# Tuning a minibinder against a mannosyltransferase OCH1-like enzyme

The target is a mannosyltransferase OCH1-like enzyme from Bacteroidota.

Target sequence: MVPRIIHQLWIGRKKPPYELMNSWKTLNPDWQYIFWNEETLQQHFKKGLYNQRQYDIMPELNGKCDIARYEILNAYGGFFIDADSLCISPLDDFFLNNDSFSCYENEFVRGNLVAAGYLASTKENKLMRHLIDRIHCMSEEDLLLGNHTAWQTVGPILLTKTIHAQHYTDISVYPSYFFIPKHYTGVMYNGPAKIYAKQFWGSTPGSSFHGYEFQNIRNELDLGI

Starting binder sequence: MPRSIRQSVIVARKKLDSERMKKIIKFFLLVARNQGIKPSKLRIKLRKISKNSVQVTGEVSED

The predicted pose of the binder on its target:
């Protein structure tokens, strides 16, 4: 079972979004809450992360967060949630009855892309281990080549590929609207179903996503209804 | 309009047997009930994601 622990991480010079992060504590009082920053990372990983070299090389703060996320989940288990997220509904107990879970980023726009910002696992989970090991094998060139972004290198693309290619642990992938009812492209859920969070997309490049990807994602969503 | 919920579990192909499918279906129904959906219909789709992985998608709907 996933441990009843919420993790949020904020690094860099900008002020943490304390009001958003506090919504998770307030609505989930039975969950242990752990806030991570550069100082707590060093305290808990005294010899550095297993992927400390890759963390140091990674030029984007969100990529550093992705690298740390997988190691935190491997060490403690629980539910790792983007810090710029507002909790709307208390987490239900069925989330604990998983080895791992996440949600789609948006099924309409991104097909089968699994969100990295809402990732949960058991302690010492094989999926987290595979993610950690794949990052460990990345060269500096792999991390920096061209106009690479964390989103493409260590974030949701890597997560989705790892889930598809090499895993021995089940993962539940919930509807995007559980945690991401509005995609940064403007596509949103307006139905009556319960949502647990609202994602704020302040740091995501909003204009790089094109209608060509949009059409390809729609073509891949032929799952029937 | 009938309400529905569609969710997926991605599992190792080697581990997907009749007992695992029963557990997955039971879990889909549990989640649907928690979301306030009274299950009337259940549609299951299996999609081979890769050589090693199957996506099991369930849609639980009201009448």
């Amino acid at each position: 079972m996933v441990p009843r622990i919420i993790h949020q991480l904020w690094i860099g010079r900008k002020k943490p979004p304390y009001e958003l992060m506090n919504s998770w504590k307030t609505l989930n009082p039975d969950w242990q809450y752990i806030f991570w920053n550069e100082e707590t990372l060093q305290q808990h990983f005294k010899k550095g992360l297993y992927n400390q070299r890759q963390y140091d090389i990674m030029p984007e703060l969100n990529g550093k967060c992705d690298i740390a996320r997988y190691e935190i989940l491997n060490a403690y288990g629980g539910f790792f949630i983007d810090a710029d997220s507002l909790c709307i509904s208390p987490l239900d107990d069925f989330f604990l009855n998983n080895d791992s879970f996440s949600c789609y980023e948006n099924e309409f726009v991104r097909g089968n892309l699994v969100a990295a910002g809402y990732l949960a696992s058991t302690k010492e989970n094989k999926l987290m281990r595979h993610l950690i090991d794949r990052i460990h094998c990345m060269s500096e060139e792999d991390l920096l080549l061209g106009n690479h972004t964390a989103w493409q290198t260590v974030g949701p693309i890597l997560l989705t590929k790892t889930i598809h290619a090499q895993h021995y642990t089940d993962i539940s992938v919930y509807p995007s609207y559980f945690f991401i009812p509005k995609h940064y492209t403007g596509v949103m859920y307006n139905g009556p179903a319960k949502i647990y969070a609202k994602q704020f997309w302040g740091s995501t490049p909003g204009s790089s996503f094109h209608g060509y990807e949009f059409q390809n994602i729609r073509n891949e969503l032929d799952l029937g209804i | 309009m009938p309400r529905s919920i569609r969710q997926s579990v991605i599992v190792a192909r080697k581990k997907l047997d009749s007992e695992r499918m029963k557990k997955i279906i039971k879990f889909f129904l549990l989640v649907a009930r928690n979301q306030g959906i009274k299950p009337s219909k259940l549609r299951i789709k299996l999609r081979k994601i890769s050589k090693n992985s199957v996506q099991v998608t369930g849609e639980v709907s009201e009448d």

Every structure and binding outcome here comes from computation, not experiment.

## Arg6 to Met, Asn34 to Tyr

Problem: What happens when the binder swaps Arg6 to Met in strand 1 and Asn34 to Tyr in its helix?

Solution: Predicted binding is far weaker. In the starting design, the first parent, Arg6 grazes target Pro175 and Asn34 rests on target Asp92 and Phe94. The variant has no reliable pose, leaving the cause open.

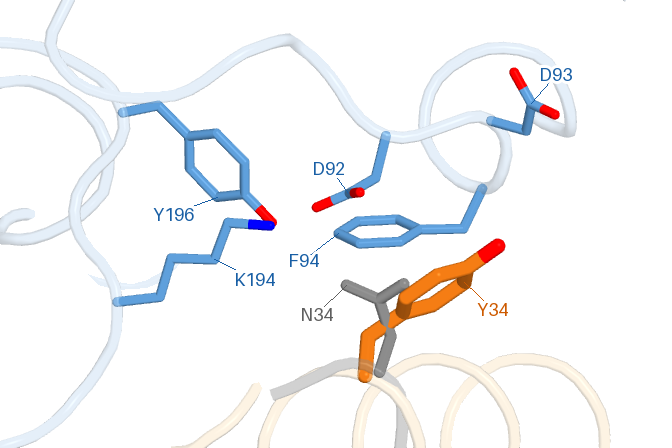
Binder Asn34 to Tyr near target Asp92 and Phe94, with the old side chain gray, the new one orange and target residues blue. Throughout, dashed lines are the polar contacts of just the one model drawn; the text follows the consensus of the predictions, so the two can differ.

## Ile10 to Trp, Glu59 to Gly

Problem: How does the binder fare with Ile10 to Trp in strand 1 and Glu59 to Gly in strand 3?

Solution: It ranks far worse and cannot be placed confidently. Ile10 pairs its backbone with target Ile171 and nestles against target Ile163 and Val173, where an indole may not fit. Glu59 has no lasting contact, but glycine could destabilize its strand.

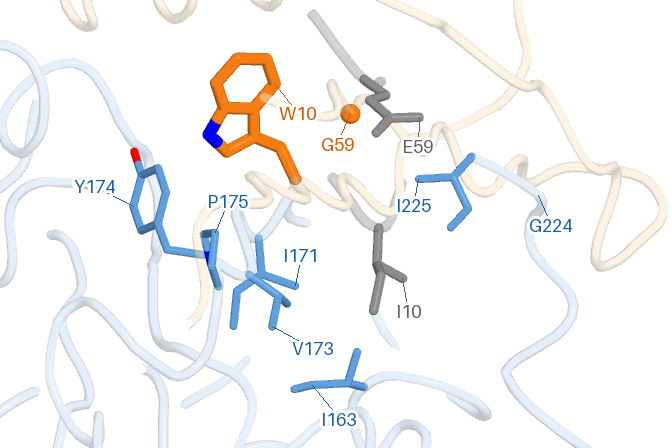
Binder Ile10 to Trp and Glu59 to Gly, with target Ile163, Ile171 and Val173.

## Ala12 to Ser, Gln55 to Lys

Problem: What follows from binder swaps Ala12 to Ser in strand 1 and Gln55 to Lys in strand 3?

Solution: Predicted affinity decreases sharply. The parent's Ala12 brushes target His167, Tyr168 and Asp170, while Gln55 hydrogen-bonds to target Tyr104. Serine might bury an unpaired hydroxyl, though there is no dependable pose to check.

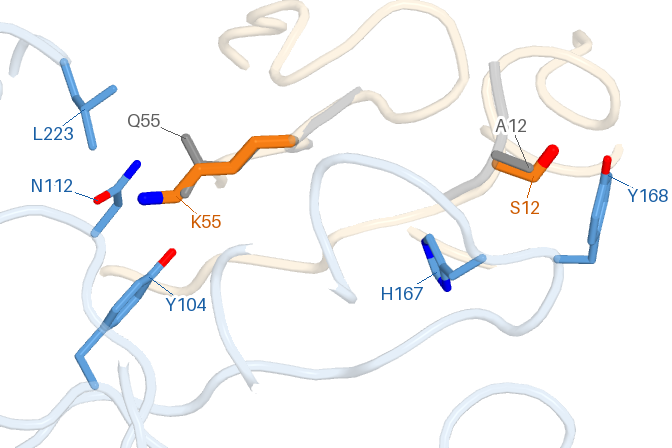
Binder Ala12 to Ser and Gln55 to Lys, with target Tyr104, His167 and Tyr168.

## Ser8 to Val, Val9 to Lys, Glu59 to Leu

Problem: Where does the binder rank with Ser8 to Val and Val9 to Lys in strand 1, plus Glu59 to Leu?

Solution: It ranks much worse, with its position unresolved. Ser8 pairs backbones with target Val173 and hydrogen-bonds to target Tyr104, which valine's side chain cannot do. Binder Val9 contributes little contact and Glu59 nothing steady, but no swap is isolated.

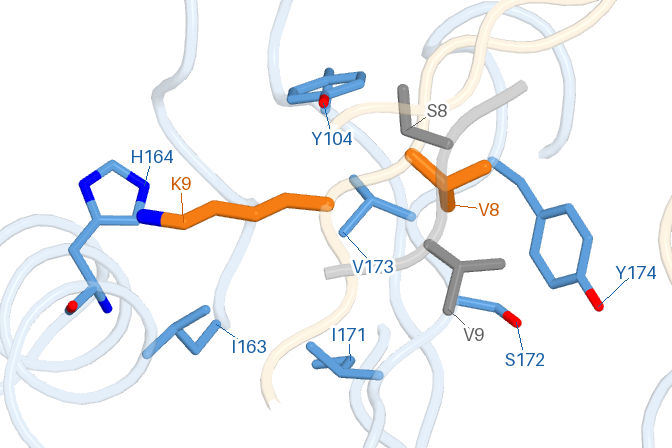
Binder Ser8 to Val and Val9 to Lys, with target Tyr104, Ser172 and Val173.

## Arg6 to Glu, Val9 to Thr, Asn34 to His

Problem: What do Arg6 to Glu, Val9 to Thr and Asn34 to His do to the binder?

Solution: Predicted binding is much weaker, and no trustworthy complex emerges. Of these parent residues, only Asn34 makes firm contact, with target Asp92 and Phe94. That alone does not explain the drop.

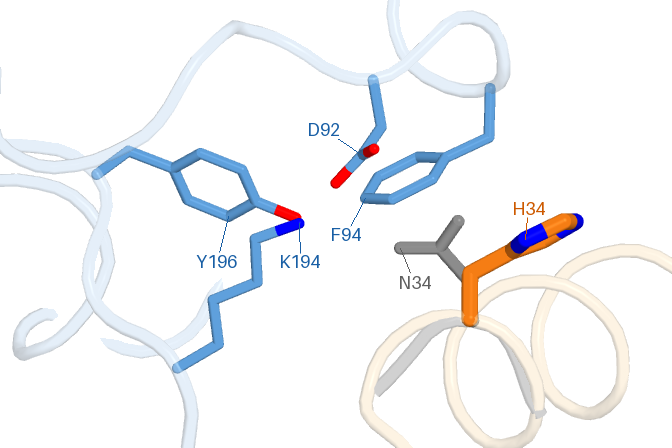
Binder Asn34 to His, with target Asp92 and Phe94.

## Val9 to Lys, Lys51 to Glu

Problem: How does the binder respond to Val9 to Lys paired with the loop swap Lys51 to Glu?

Solution: Predicted affinity increases, and this variant becomes the parent. Val9 only skims target Asp170, Ile171 and Ser172, whereas Lys9 hydrogen-bonds to Ser172. Binder Ile5 also gains target Pro175. Position 51 has no steady contact either way, so lysine's reach and polar tip are the likelier cause.

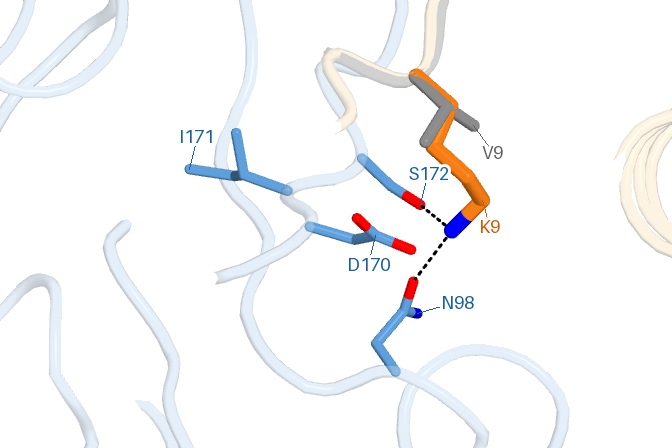
Binder Val9 to Lys, with target Asp170, Ile171 and Ser172.

## Lys9 to Trp, Phe27 to Trp

Problem: What if the binder takes Lys9 to Trp and, in the helix, Phe27 to Trp?

Solution: The variant ranks far worse and lacks a credible pose. It gives up the lysine that bonds to target Ser172, and a larger ring at position 27 may crowd target Phe94 and Tyr174, where the phenylalanine rests.

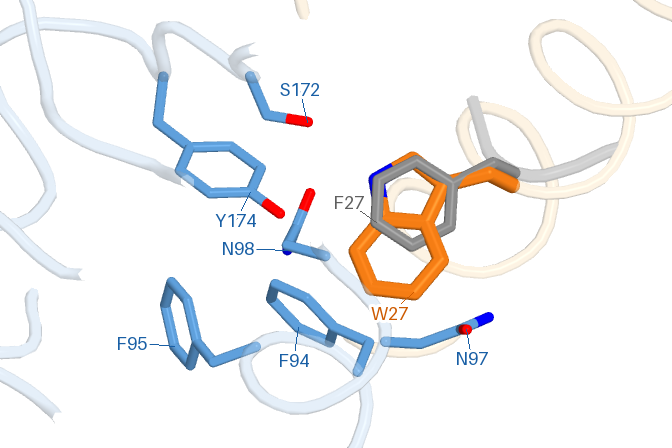
Binder Phe27 to Trp, with target Phe94 and Tyr174.

## Ile5 to Leu, Lys9 to Ala

Problem: How do Ile5 to Leu and Lys9 to Ala, both in binder strand 1, compare with the parent?

Solution: Predicted binding is far weaker, with no settled placement. Alanine's methyl cannot hydrogen-bond to target Ser172. Leucine branches differently from Ile5 and may fit less well against target Pro175 and Phe178.

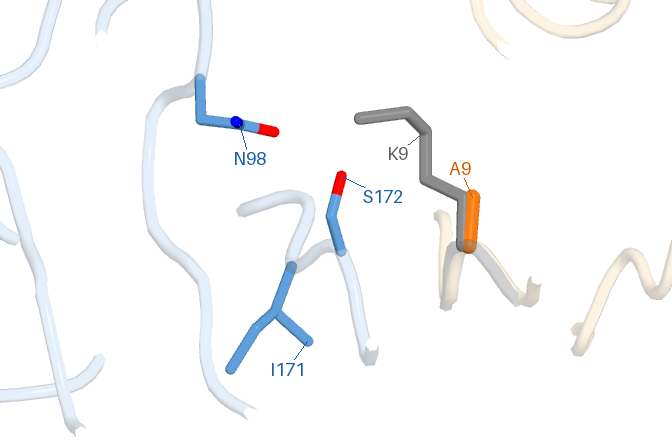
Binder Lys9 to Ala, with target Ile171 and Ser172.

## Lys15 to Asp, Leu30 to Ile, Gln55 to Arg

Problem: What comes of binder swaps Lys15 to Asp in a loop, Leu30 to Ile in the helix and Gln55 to Arg?

Solution: The ranking is about level, so the parent stays. Arg55 loses the hydrogen bond to target Tyr104, Asp15 loses a faint touch on target Tyr168, and position 30 still grazes target Phe94. Gains along binder strand 1, including a salt bridge from Lys9 to target Asp170, may compensate.

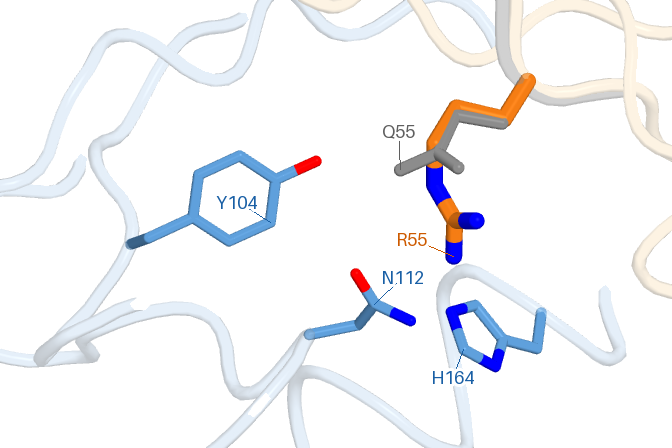
Binder Gln55 to Arg, with target Tyr104, Asn112 and His164.

## Arg6 to Ile, Ser8 to Arg, Arg47 to Glu

Problem: How does the binder fare with Arg6 to Ile, Ser8 to Arg and, in strand 2, Arg47 to Glu?

Solution: Predicted affinity decreases greatly, and the pose is uncertain. Arg6 and Arg47 merely brush the target, but Ser8 sits against target Tyr104 with its backbone held by target Val173. Arginine may be too large there.

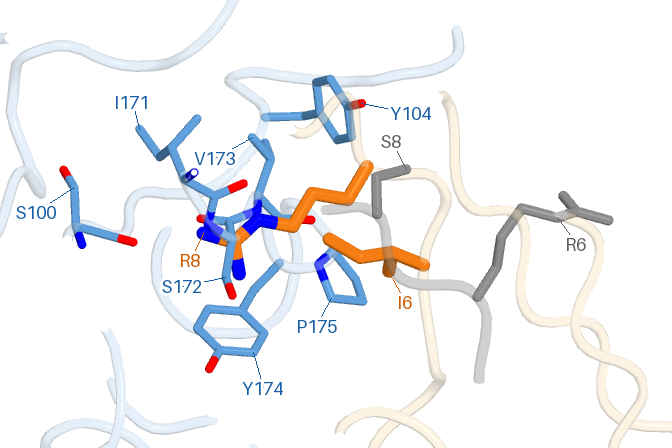
Binder Ser8 to Arg and Arg6 to Ile, with target Tyr104, Val173 and Pro175.

## Arg3 to Lys, Leu30 to Asn

Problem: What results from Arg3 to Lys in the binder's opening loop and Leu30 to Asn?

Solution: Predicted binding is essentially unchanged, and neither swap is kept. Position 3 lets go of target Pro192 while binder Pro2 picks up target Ala193. Asn30, like leucine, hardly reaches target Phe94, suggesting a tolerant position.

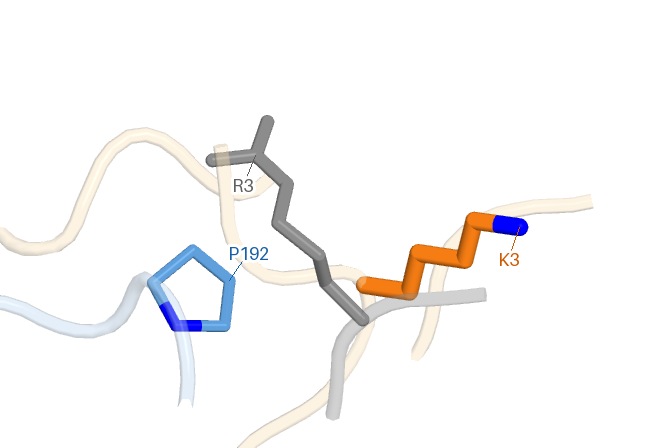
Binder Arg3 to Lys, with target Pro192.

## Ile5 to Glu, Ile10 to Val

Problem: Where do Ile5 to Glu and Ile10 to Val leave the binder?

Solution: It ranks far worse, without a convincing pose. Glutamate brings charge to the nonpolar contact with target Pro175 and Phe178, while valine shortens the side chain meeting target Ile163. Either could undermine hydrophobic packing.

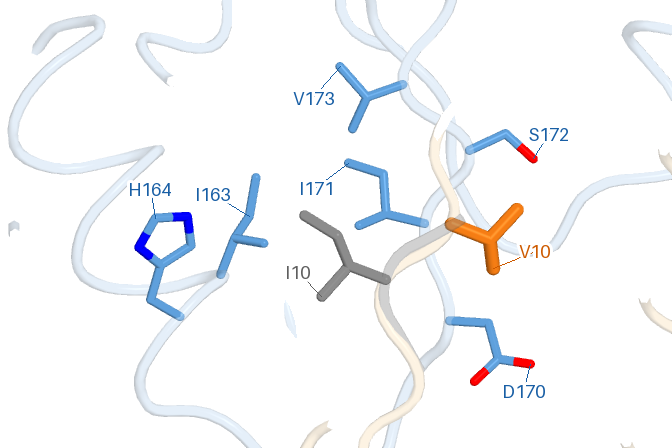
Binder Ile10 to Val, with target Ile163, Ile171 and Val173.

## Phe27 to Tyr, Val31 to Asn

Problem: What is the effect of Phe27 to Tyr and Val31 to Asn in the binder's helix?

Solution: Predicted binding is much weaker, and the complex is poorly defined. Both parent residues lean on target Phe94 and Tyr174. Polar groups against these rings probably shed water without gaining partners.

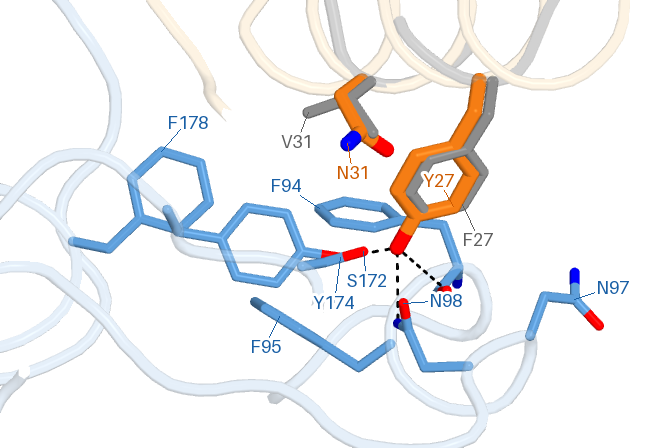
Binder Phe27 to Tyr and Val31 to Asn, with target Phe94 and Tyr174.

## Lys14 to Arg, Asn34 to Tyr, Ile49 to Leu

Problem: How does the binder respond to Lys14 to Arg in a loop, Asn34 to Tyr, and Ile49 to Leu in strand 2?

Solution: It ranks better, and all three swaps carry forward. Tyr34 keeps target Asp92 and Phe94, Leu49 keeps target His164, and Arg14 loses a light touch on target His167, so the contacts explain little. Tyrosine may cover Phe94 more fully. Its earlier poor showing alongside Arg6 to Met suggests that context matters.

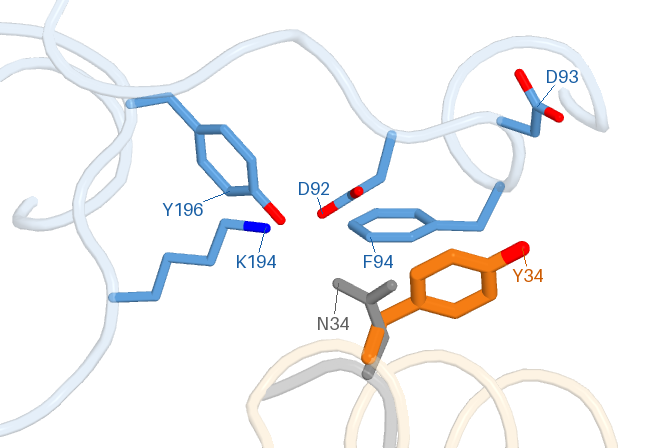
Binder Asn34 to Tyr, with target Asp92 and Phe94.

## Phe27 to Met, Ser53 to Val, Gln55 to Lys

Problem: What if the binder combines Phe27 to Met with Ser53 to Val and Gln55 to Lys in strand 3?

Solution: Predicted binding is stronger, making this the parent. Position 27 moves from target Phe94 to Asn97. Val53, a good strand former, trades a hydrogen bond to target His164's backbone for packing against His164 and Ala165. Lys55 preserves the bond to target Tyr104, and binder Lys9 gains a salt bridge to target Asp170. The swaps' contributions cannot be separated.

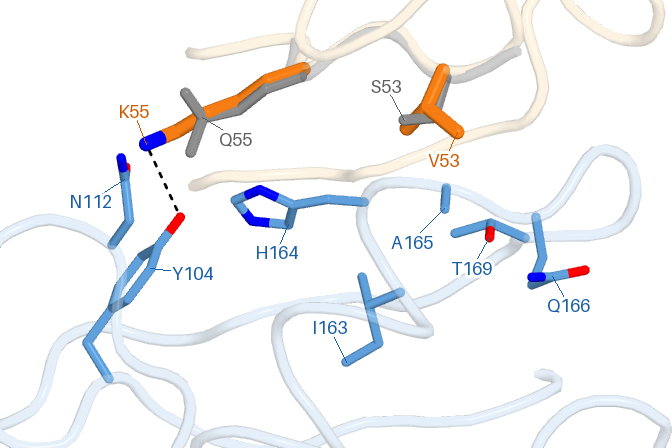
Binder Ser53 to Val and Gln55 to Lys, with target Tyr104, His164 and Ala165.

## Ser8 to Trp, Val31 to Ile, Gln35 to Leu

Problem: What follows from Ser8 to Trp with Val31 to Ile and Gln35 to Leu in the binder's helix?

Solution: Predicted affinity decreases steeply, leaving no reliable pose. Added bulk may crowd target Tyr104 beside Ser8, or target Phe94 and Phe178 beside Val31. Leucine also lacks the amide with which Gln35 can bond to target Lys194's backbone.

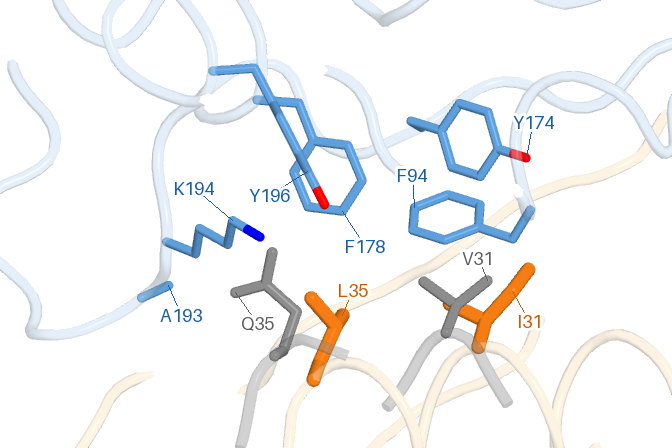
Binder Val31 to Ile and Gln35 to Leu, with target Phe94, Phe178 and Lys194.

## Ser8 to Met, Ala12 to Met, Gln35 to Met

Problem: How does the binder rank with Ser8 to Met, Ala12 to Met and Gln35 to Met?

Solution: It ranks far worse and cannot be placed with confidence. Ser8 and Ala12 pair backbones with target Val173 and Thr169, respectively, and longer side chains might pry those pairs apart. Met35 probably forfeits the bond to target Lys194.

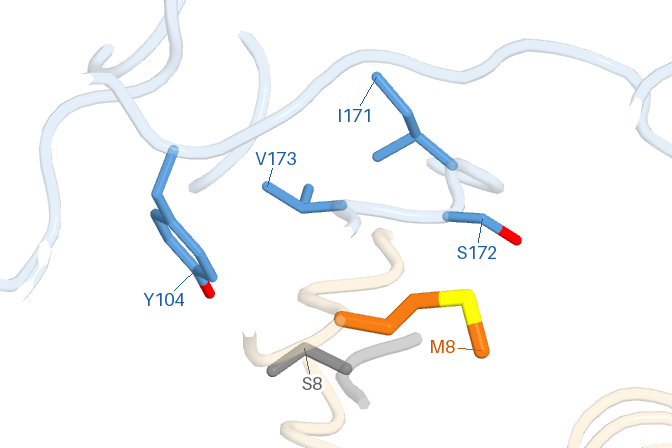
Binder Ser8 to Met, with target Tyr104 and Val173.

## Ser8 to Ala, Ile10 to Ala, Tyr34 to Phe

Problem: What do Ser8 to Ala, Ile10 to Ala and Tyr34 to Phe do to the binder?

Solution: Predicted binding is far weaker, with an uncertain pose. Alanine probably cannot fill Ile10's space against target Ile163, Thr169 and Val173. The hydroxyls removed near target Tyr104 and Asp92 could also matter.

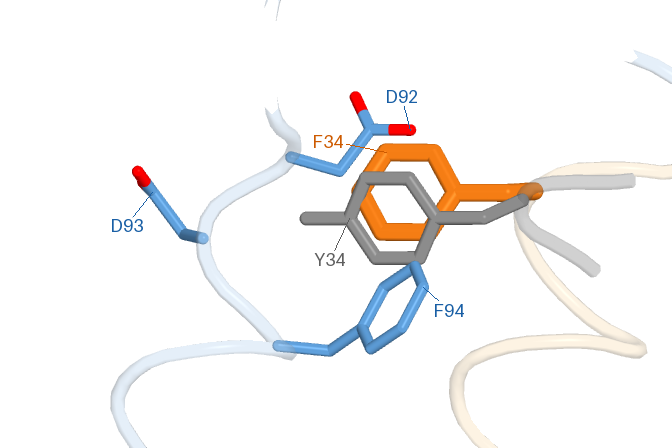
Binder Tyr34 to Phe, with target Asp92, Asp93 and Phe94.

## The resulting design

The best design carries Val9 to Lys, Lys14 to Arg, Phe27 to Met, Asn34 to Tyr, Ile49 to Leu, Lys51 to Glu, Ser53 to Val and Gln55 to Lys. It ranks far better than the start, with a confidently predicted interface.

Final binder sequence: MPRSIRQSKIVARRKLDSERMKKIIKMFLLVARYQGIKPSKLRIKLRKLSENVVKVTGEVSED

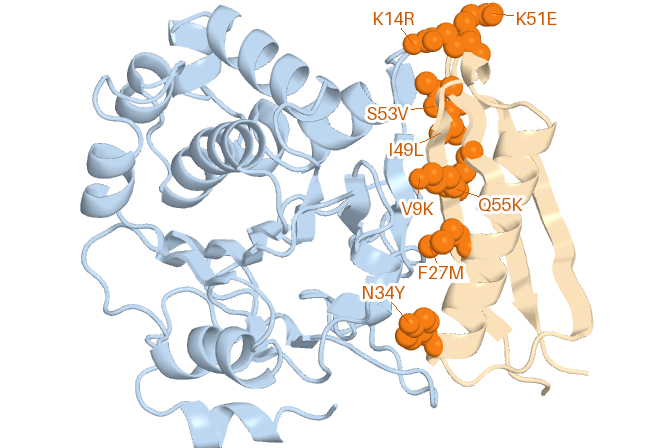
The final complex, with the target pale blue, the binder pale orange and changed side chains as orange spheres.

## What this target wants

The predictions favor a binder strand whose backbone pairs with target Thr169, Ile171 and Val173. Along it they favor isoleucines at 5 and 10 for nonpolar packing, a small serine at 8 and alanine at 12, and lysine at 9 to reach target Asp170 and Ser172.

In the binder's helix, they favor Val31 and Tyr34 against target Phe94, and Gln35 bonding to target Lys194's backbone, with methionine accommodated at 27. Elsewhere they favor aliphatic side chains at 49 and 53 against target His164, and a hydrogen-bond donor at 55 for target Tyr104.

They argue against replacing binder Ile5, Ser8 or Ile10, adding polarity at 27 and 31, or removing the amide at 35. Because every variant combines swaps, each preference remains an inference.